Changing a nanobody against a CPCC domain protein

The target was a cysteine-rich CPCC domain-containing protein from Campylobacterales, possibly one domain of it.

Target sequence: MSLALCFNCGNVKFGALCECDKCGIASTGDMDLDILFSDWHFSEDVLSKFGNVIVQIQQNTNDKNLAFWTFLKFISNEYPKILSIDVDERLVNEVEQILAELQIERFEIA

Starting nanobody, numbered sequentially: QVQLQESGGGLVQPGGSLRLSCAASGSISGILATGWYRQVPGKERELVATIFRSGILFFADSARGRFTISRGNAKNTVYLQMNNLKPEDTAVYYCWSILRGDDDERTWGQGTQVTVSS

All structures and binding outcomes here were computed, and none were measured.

The first design made the change F52Y in the nanobody's CDR2, where F52 lay against the target's D32, I35, L36 and H41. The variant was predicted to lower affinity, and the starting sequence stayed the current lead. No reliable bound structure emerged. Tyrosine adds only a hydroxyl, which may have lacked room or a partner beside the target's aliphatic side chains.

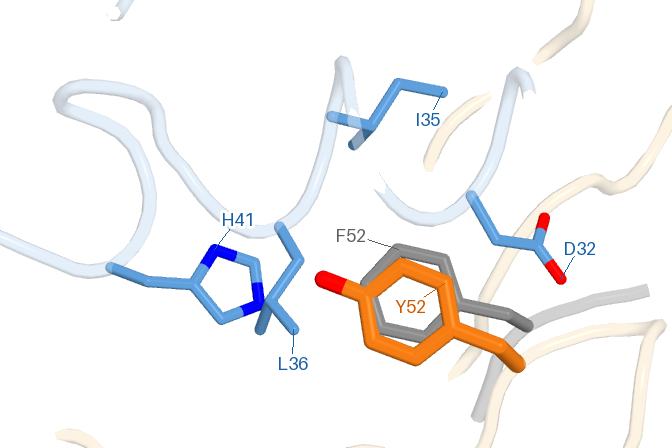
F52Y beside target D32, I35, L36 and H41, with the old side chain gray, the new one orange and the target's residues blue. Throughout, dashed lines are the polar contacts of just the one model drawn; the text follows the consensus of the predictions, so the two can differ.

F52T put a small polar residue in place of the same ring. For predicted binding, this was detrimental. The nanobody could not be placed with confidence, and threonine was probably too short and polar to cover target I35 and L36.

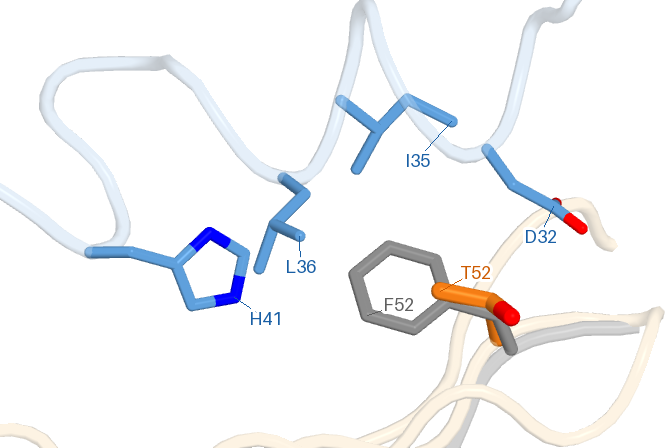
F52T with target D32, I35, L36 and H41.

D103N removed a charge from CDR3, where D103 only grazed target M1. With this change, modelled binding appeared unaffected, and it was not kept. N103 rested on M1, while the nanobody's I56 reached target D32 and its R64 hydrogen-bonded to the backbone of target K81. Additional contacts evidently did not guarantee a better design.

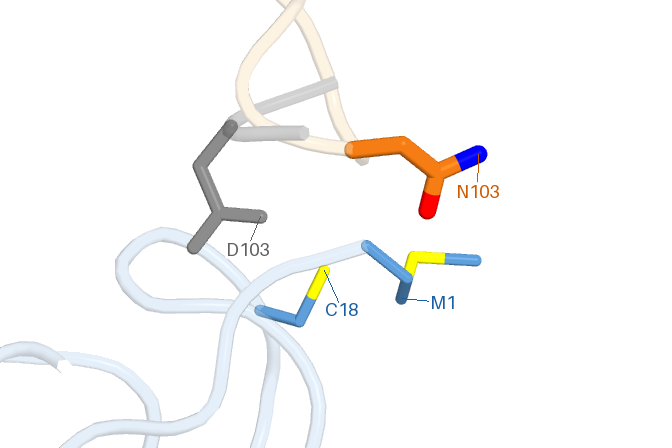
D103N near target M1 and C18, with the old binder laid onto the new pose.

T50A altered a CDR2 threonine that both touched and hydrogen-bonded to target H41. The variant was computed to weaken binding. Its placement was uncertain, but alanine has no hydroxyl and less bulk, so it presumably gave up both the bond and some packing.

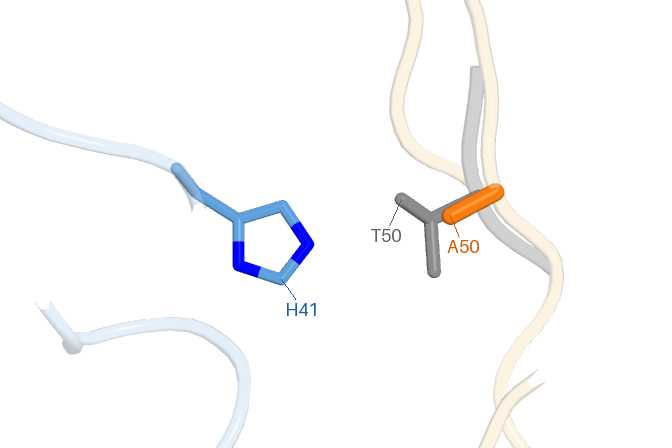
T50A near target H41, with the variant laid onto the earlier design's pose.

F58M/I98K/R106S spanned two loops. In CDR2, F58 contacted target L36, H41 and F42, and in CDR3, I98 met target I35 and R106 met target W40. The combination was strongly detrimental to predicted binding and gave no trustworthy complex. Losing an aromatic ring or putting a charge beside I35 could each be costly, but the changes could not be separated.

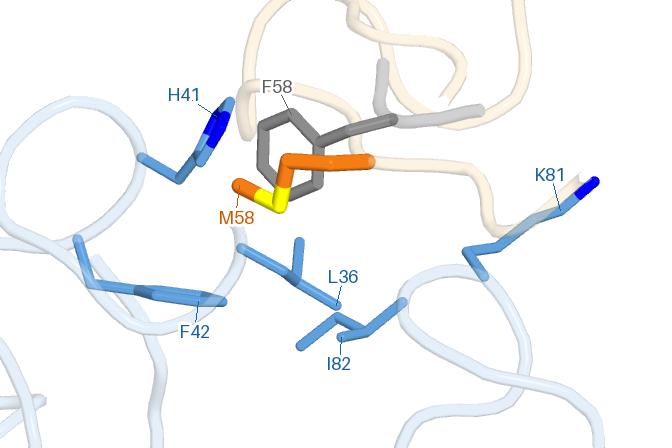
F58M with target L36, H41, F42, K81 and I82.

L32H changed a CDR1 leucine that sat on the target's helical M31 and I35. With histidine there, predicted binding appeared much the same, and the current lead stood. H32 kept M31 but lost I35, suggesting that this position contributed little through I35.

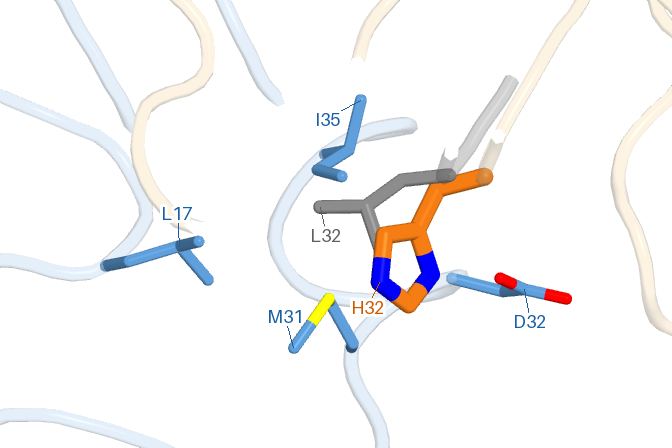
L32H with target L17, M31, D32 and I35.

T50R replaced the threonine bonded to target H41 with a long, charged residue. The variant was predicted to lower affinity sharply, and no dependable pose was found. Given the alanine result too, the site seemed to suit a compact hydrogen-bonding group, and arginine probably crowded it.

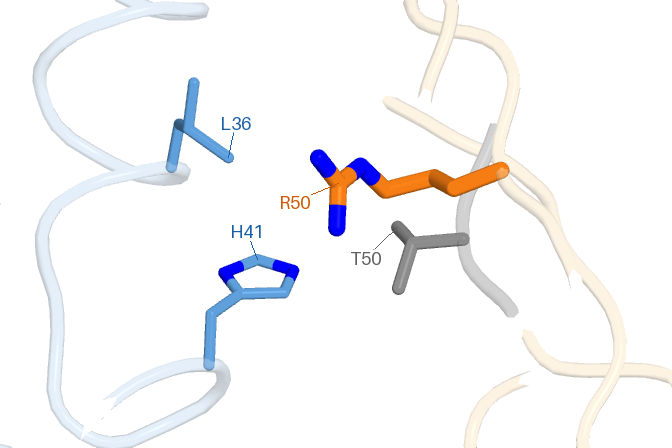
T50R with target L36 and H41.

T50S/F52Y/R106S changed the nanobody's contacts with target H41, the D32 to L36 helix and W40, respectively. For modelled binding, the set was detrimental, leaving the complex poorly defined. F52Y had already been unfavorable alone, so this said little about either serine.

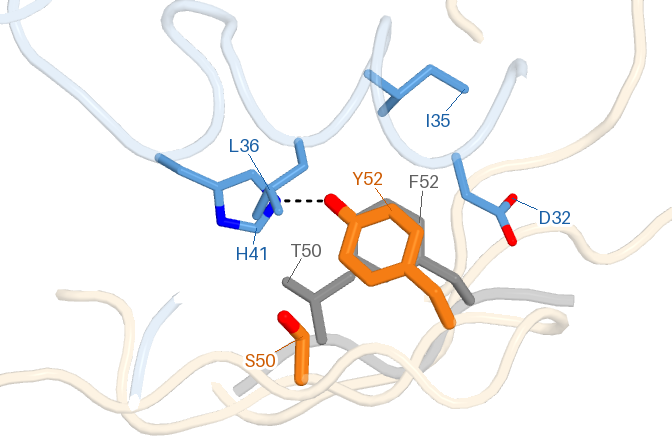
F52Y and T50S with target D32, I35, L36 and H41.

F52W enlarged the ring that lay against target D32, I35, L36 and H41. With tryptophan present, predicted binding appeared diminished. There was no convincing pose to inspect, but both this and the tyrosine result suggested little room beyond a phenyl ring.

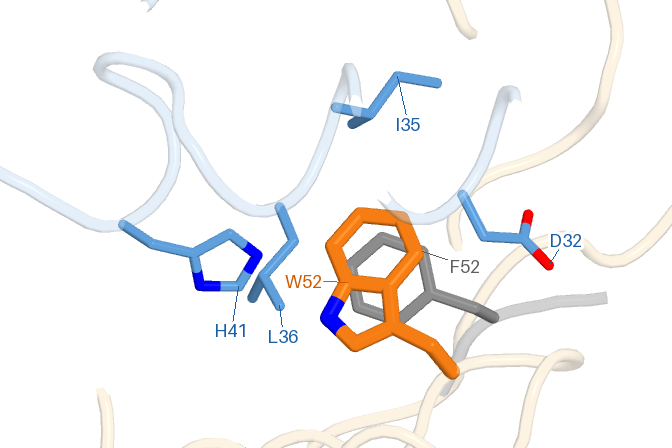
F52W with target D32, I35, L36 and H41.

L32F/F58W/R100S enlarged the nanobody's L32, on target M31 and I35, and its F58, on target L36, H41 and F42. It also shortened R100, a CDR3 residue that brushed target M31. The variant was computed to lower affinity, and its docking was uncertain. Either larger side chain might have been hard to accommodate.

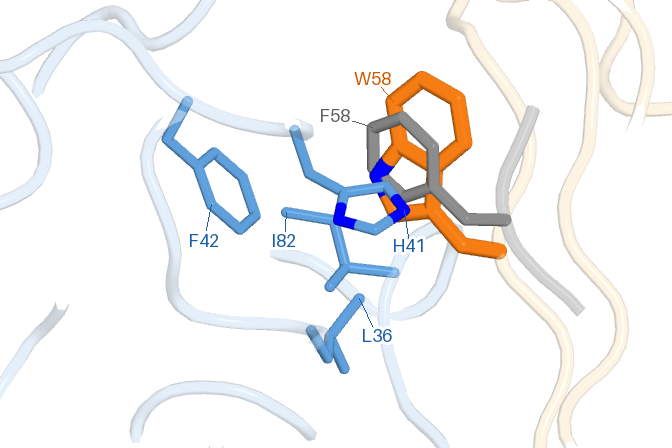
F58W with target L36, H41, F42 and I82.

F52W/L57F/F58Y added bulk across CDR2. F52 and F58 shared target L36 and H41, while L57 hardly reached target I82. Together these changes were highly detrimental to predicted binding, and no reliable complex resulted. The loss exceeded that of F52W alone, so one or both of the others probably added to the crowding.

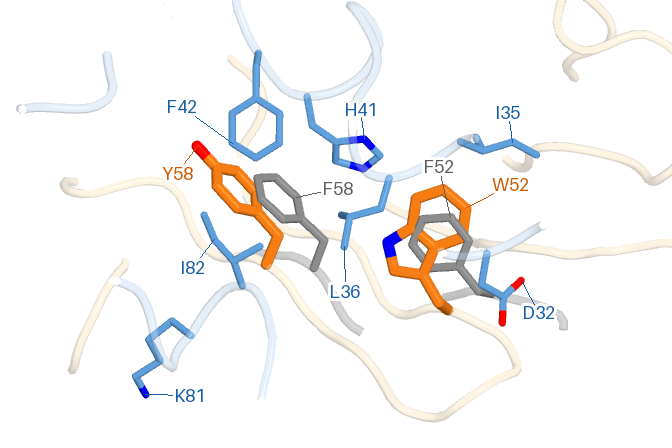
F52W and F58Y with target D32, I35, L36, H41, F42, K81 and I82.

L57I/F58W/R100S changed the nanobody's marginal contacts with target I82 and M31, along with the ring resting on target L36, H41 and F42. In their presence, modelled binding appeared weaker, again without a well-defined pose. Both designs containing F58W/R100S had now lost ground. The tryptophan was the likelier cause, given its more central position, but it was never tested alone.

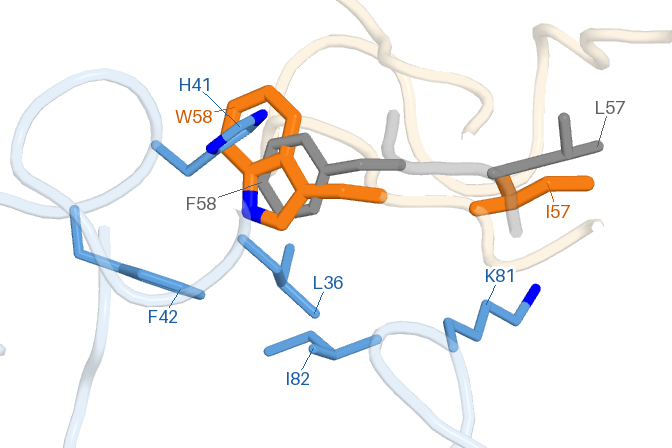
F58W and L57I with target L36, H41, F42, K81 and I82.

R106E reversed the charge of the CDR3 residue lying against target W40. The variant was predicted to enhance affinity and became the current lead. E106 hydrogen-bonded to W40, and the nanobody's D104 now lay against that tryptophan, while its framework Y37 no longer did. A carboxylate can accept a bond from the indole NH, and removing a positive charge may also have let CDR3 settle differently.

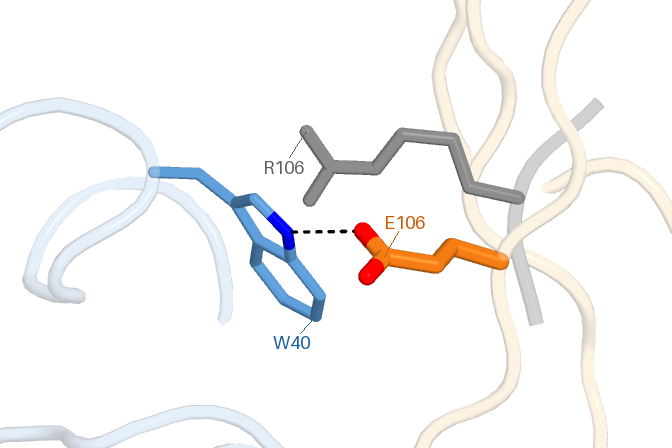
R106E with target W40.

L32R, made on the new lead, put a charge on the residue covering target M31 and I35. For predicted binding it was neutral, and it was not retained. R32 kept both contacts, probably through its aliphatic stem with the charged tip in solvent. As with histidine, the position looked tolerant.

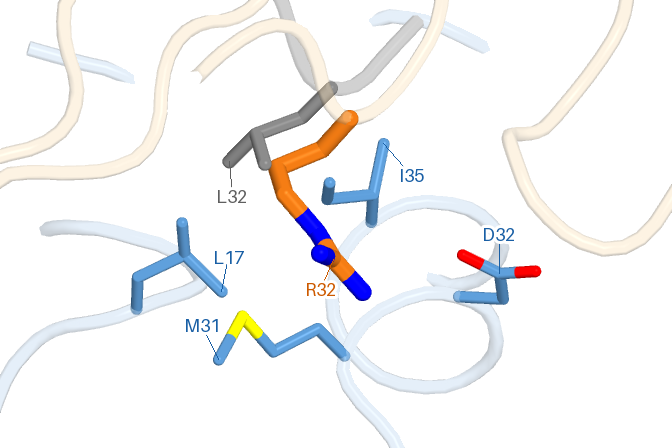
L32R with target L17, M31, D32 and I35.

L32M/W96Y/I98V made conservative substitutions in CDR1 and CDR3. L32 touched target M31 and I35, W96 touched target W40, and I98 touched both I35 and W40. With these changes, computed binding appeared diminished. Every new residue kept the same partners, and the nanobody's Y37 regained W40, so the contacts did not explain the loss. The smaller side chains at 96 and 98 may have fitted less snugly.

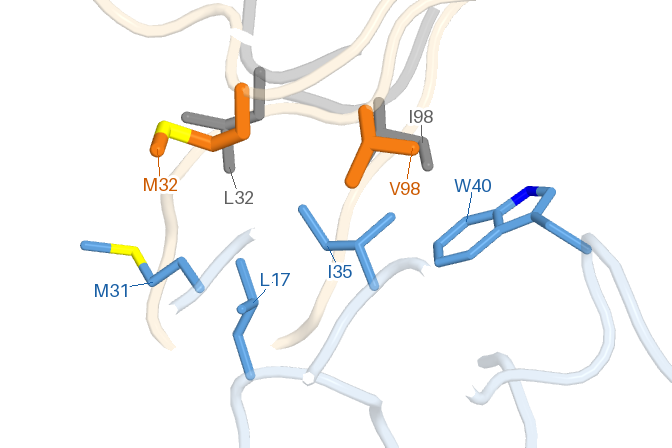
L32M and I98V with target L17, M31, I35 and W40.

F52L exchanged the ring against target D32, I35, L36 and H41 for a branched aliphatic group. The variant was predicted to enhance affinity greatly and became the current lead, carrying R106E with it. L52 kept D32, I35 and L36 but let go of H41. The backbone of the nanobody's R53 gained a hydrogen bond to target D32, while its Y37 lost one to the backbone of target W40. Leucine probably let CDR2 sit closer to the helix, being less bulky than the aromatics yet longer and greasier than threonine.

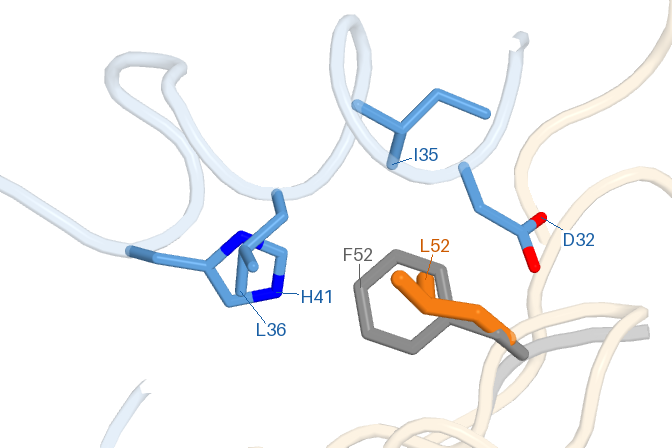
F52L with target D32, I35, L36 and H41.

L52N/R53F/L57F changed the leucine on target D32, I35 and L36, the arginine whose backbone bonded to D32, and the leucine just touching target I82. For predicted binding, the combination was severely detrimental, and no credible pose remained. Asparagine is close to leucine in size but polar, which would suit I35 and L36 poorly, though the phenylalanines may have contributed.

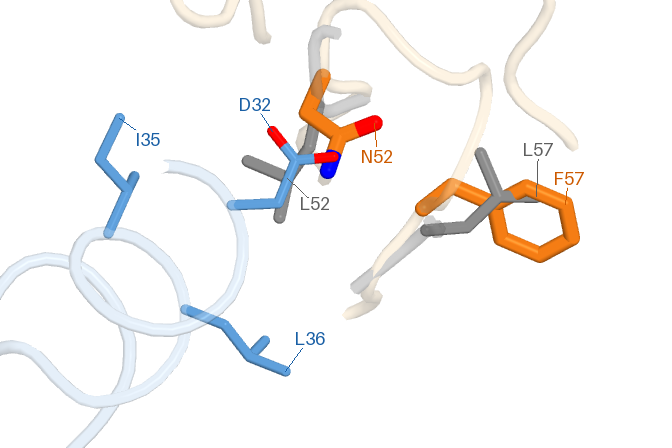
L52N and L57F near target D32, I35 and L36, with the variant laid onto the earlier design's pose.

F58S removed the nanobody's ring from target L36, H41 and F42. With serine there, modelled binding appeared greatly diminished, and the complex could not be confidently predicted. This isolated change showed that position 58 mattered, most likely because a small polar residue left the hydrophobic patch uncovered.

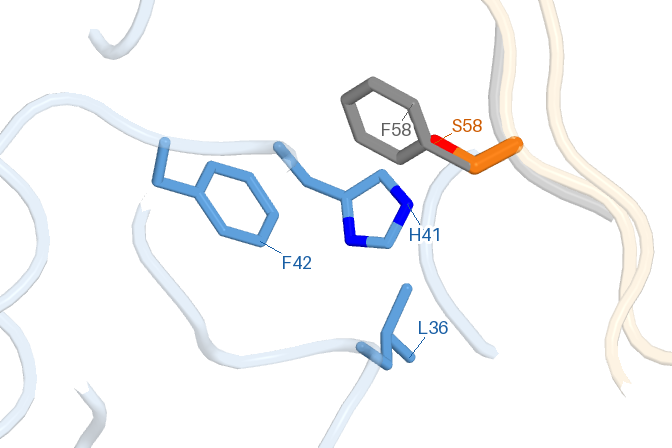
F58S near target L36, H41 and F42, with the variant laid onto the earlier design's pose.

R100K/D103G/D104E reworked CDR3. In the current lead, R100 lay on target M31 and D103 on target M1. D104 touched target G15 and W40, and hydrogen-bonded to target S2 and the backbone of A16. The variant was predicted to raise affinity and was kept. K100 made no consistent contact, and G103 only skimmed target L17 and C18. E104 retained W40 and both hydrogen bonds, traded G15 for packing on M1 and S2, and added a bond to the S2 backbone. Glutamate's longer reach, perhaps helped by a flexible glycine, was a plausible explanation, but no change was tested separately.

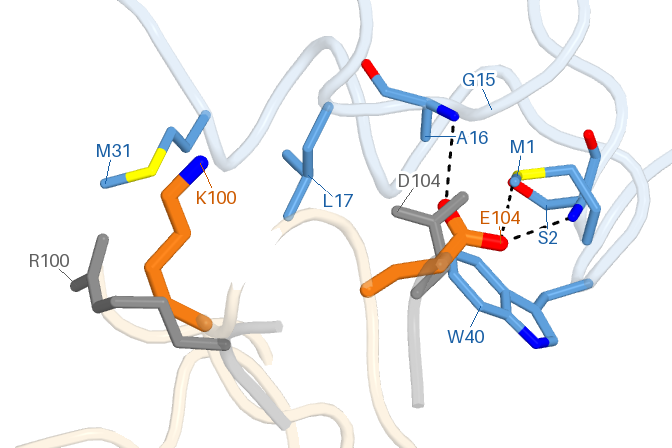
D104E and R100K with target M1, S2, G15, A16, L17, M31 and W40.

The best design overall carried F52L/R100K/D103G/D104E/R106E. It was predicted to bind far better than the starting nanobody, with a confidently modelled interface.

Final sequence: QVQLQESGGGLVQPGGSLRLSCAASGSISGILATGWYRQVPGKERELVATILRSGILFFADSARGRFTISRGNAKNTVYLQMNNLKPEDTAVYYCWSILKGDGEEETWGQGTQVTVSS

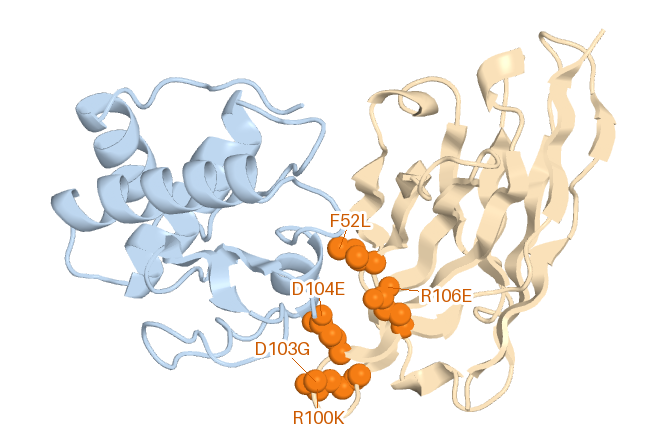
The final complex, with the target pale blue, the binder pale orange and side chains that differ from the start as orange spheres.

Against this target, the predictions favored a closely fitted CDR2. Nanobody position 52 did best with leucine against target I35 and L36, position 58 with phenylalanine over target L36, H41 and F42, and position 50 with threonine bonded to H41. The nanobody's S54 and the backbone of R53 supplied hydrogen bonds to target D32.

In CDR3, the predictions favored keeping W96 and I98 against target W40, with glutamate at 106 and, on less direct evidence, at 104 to reach the target's N-terminus. E106 still touched W40 in the final model, though without its earlier hydrogen bond. Nanobody position 32 tolerated histidine or arginine. The changes to avoid were larger aromatics or small polar residues at 52, serine at 58, alanine or arginine at 50, and probably extra bulk around 57 and 58.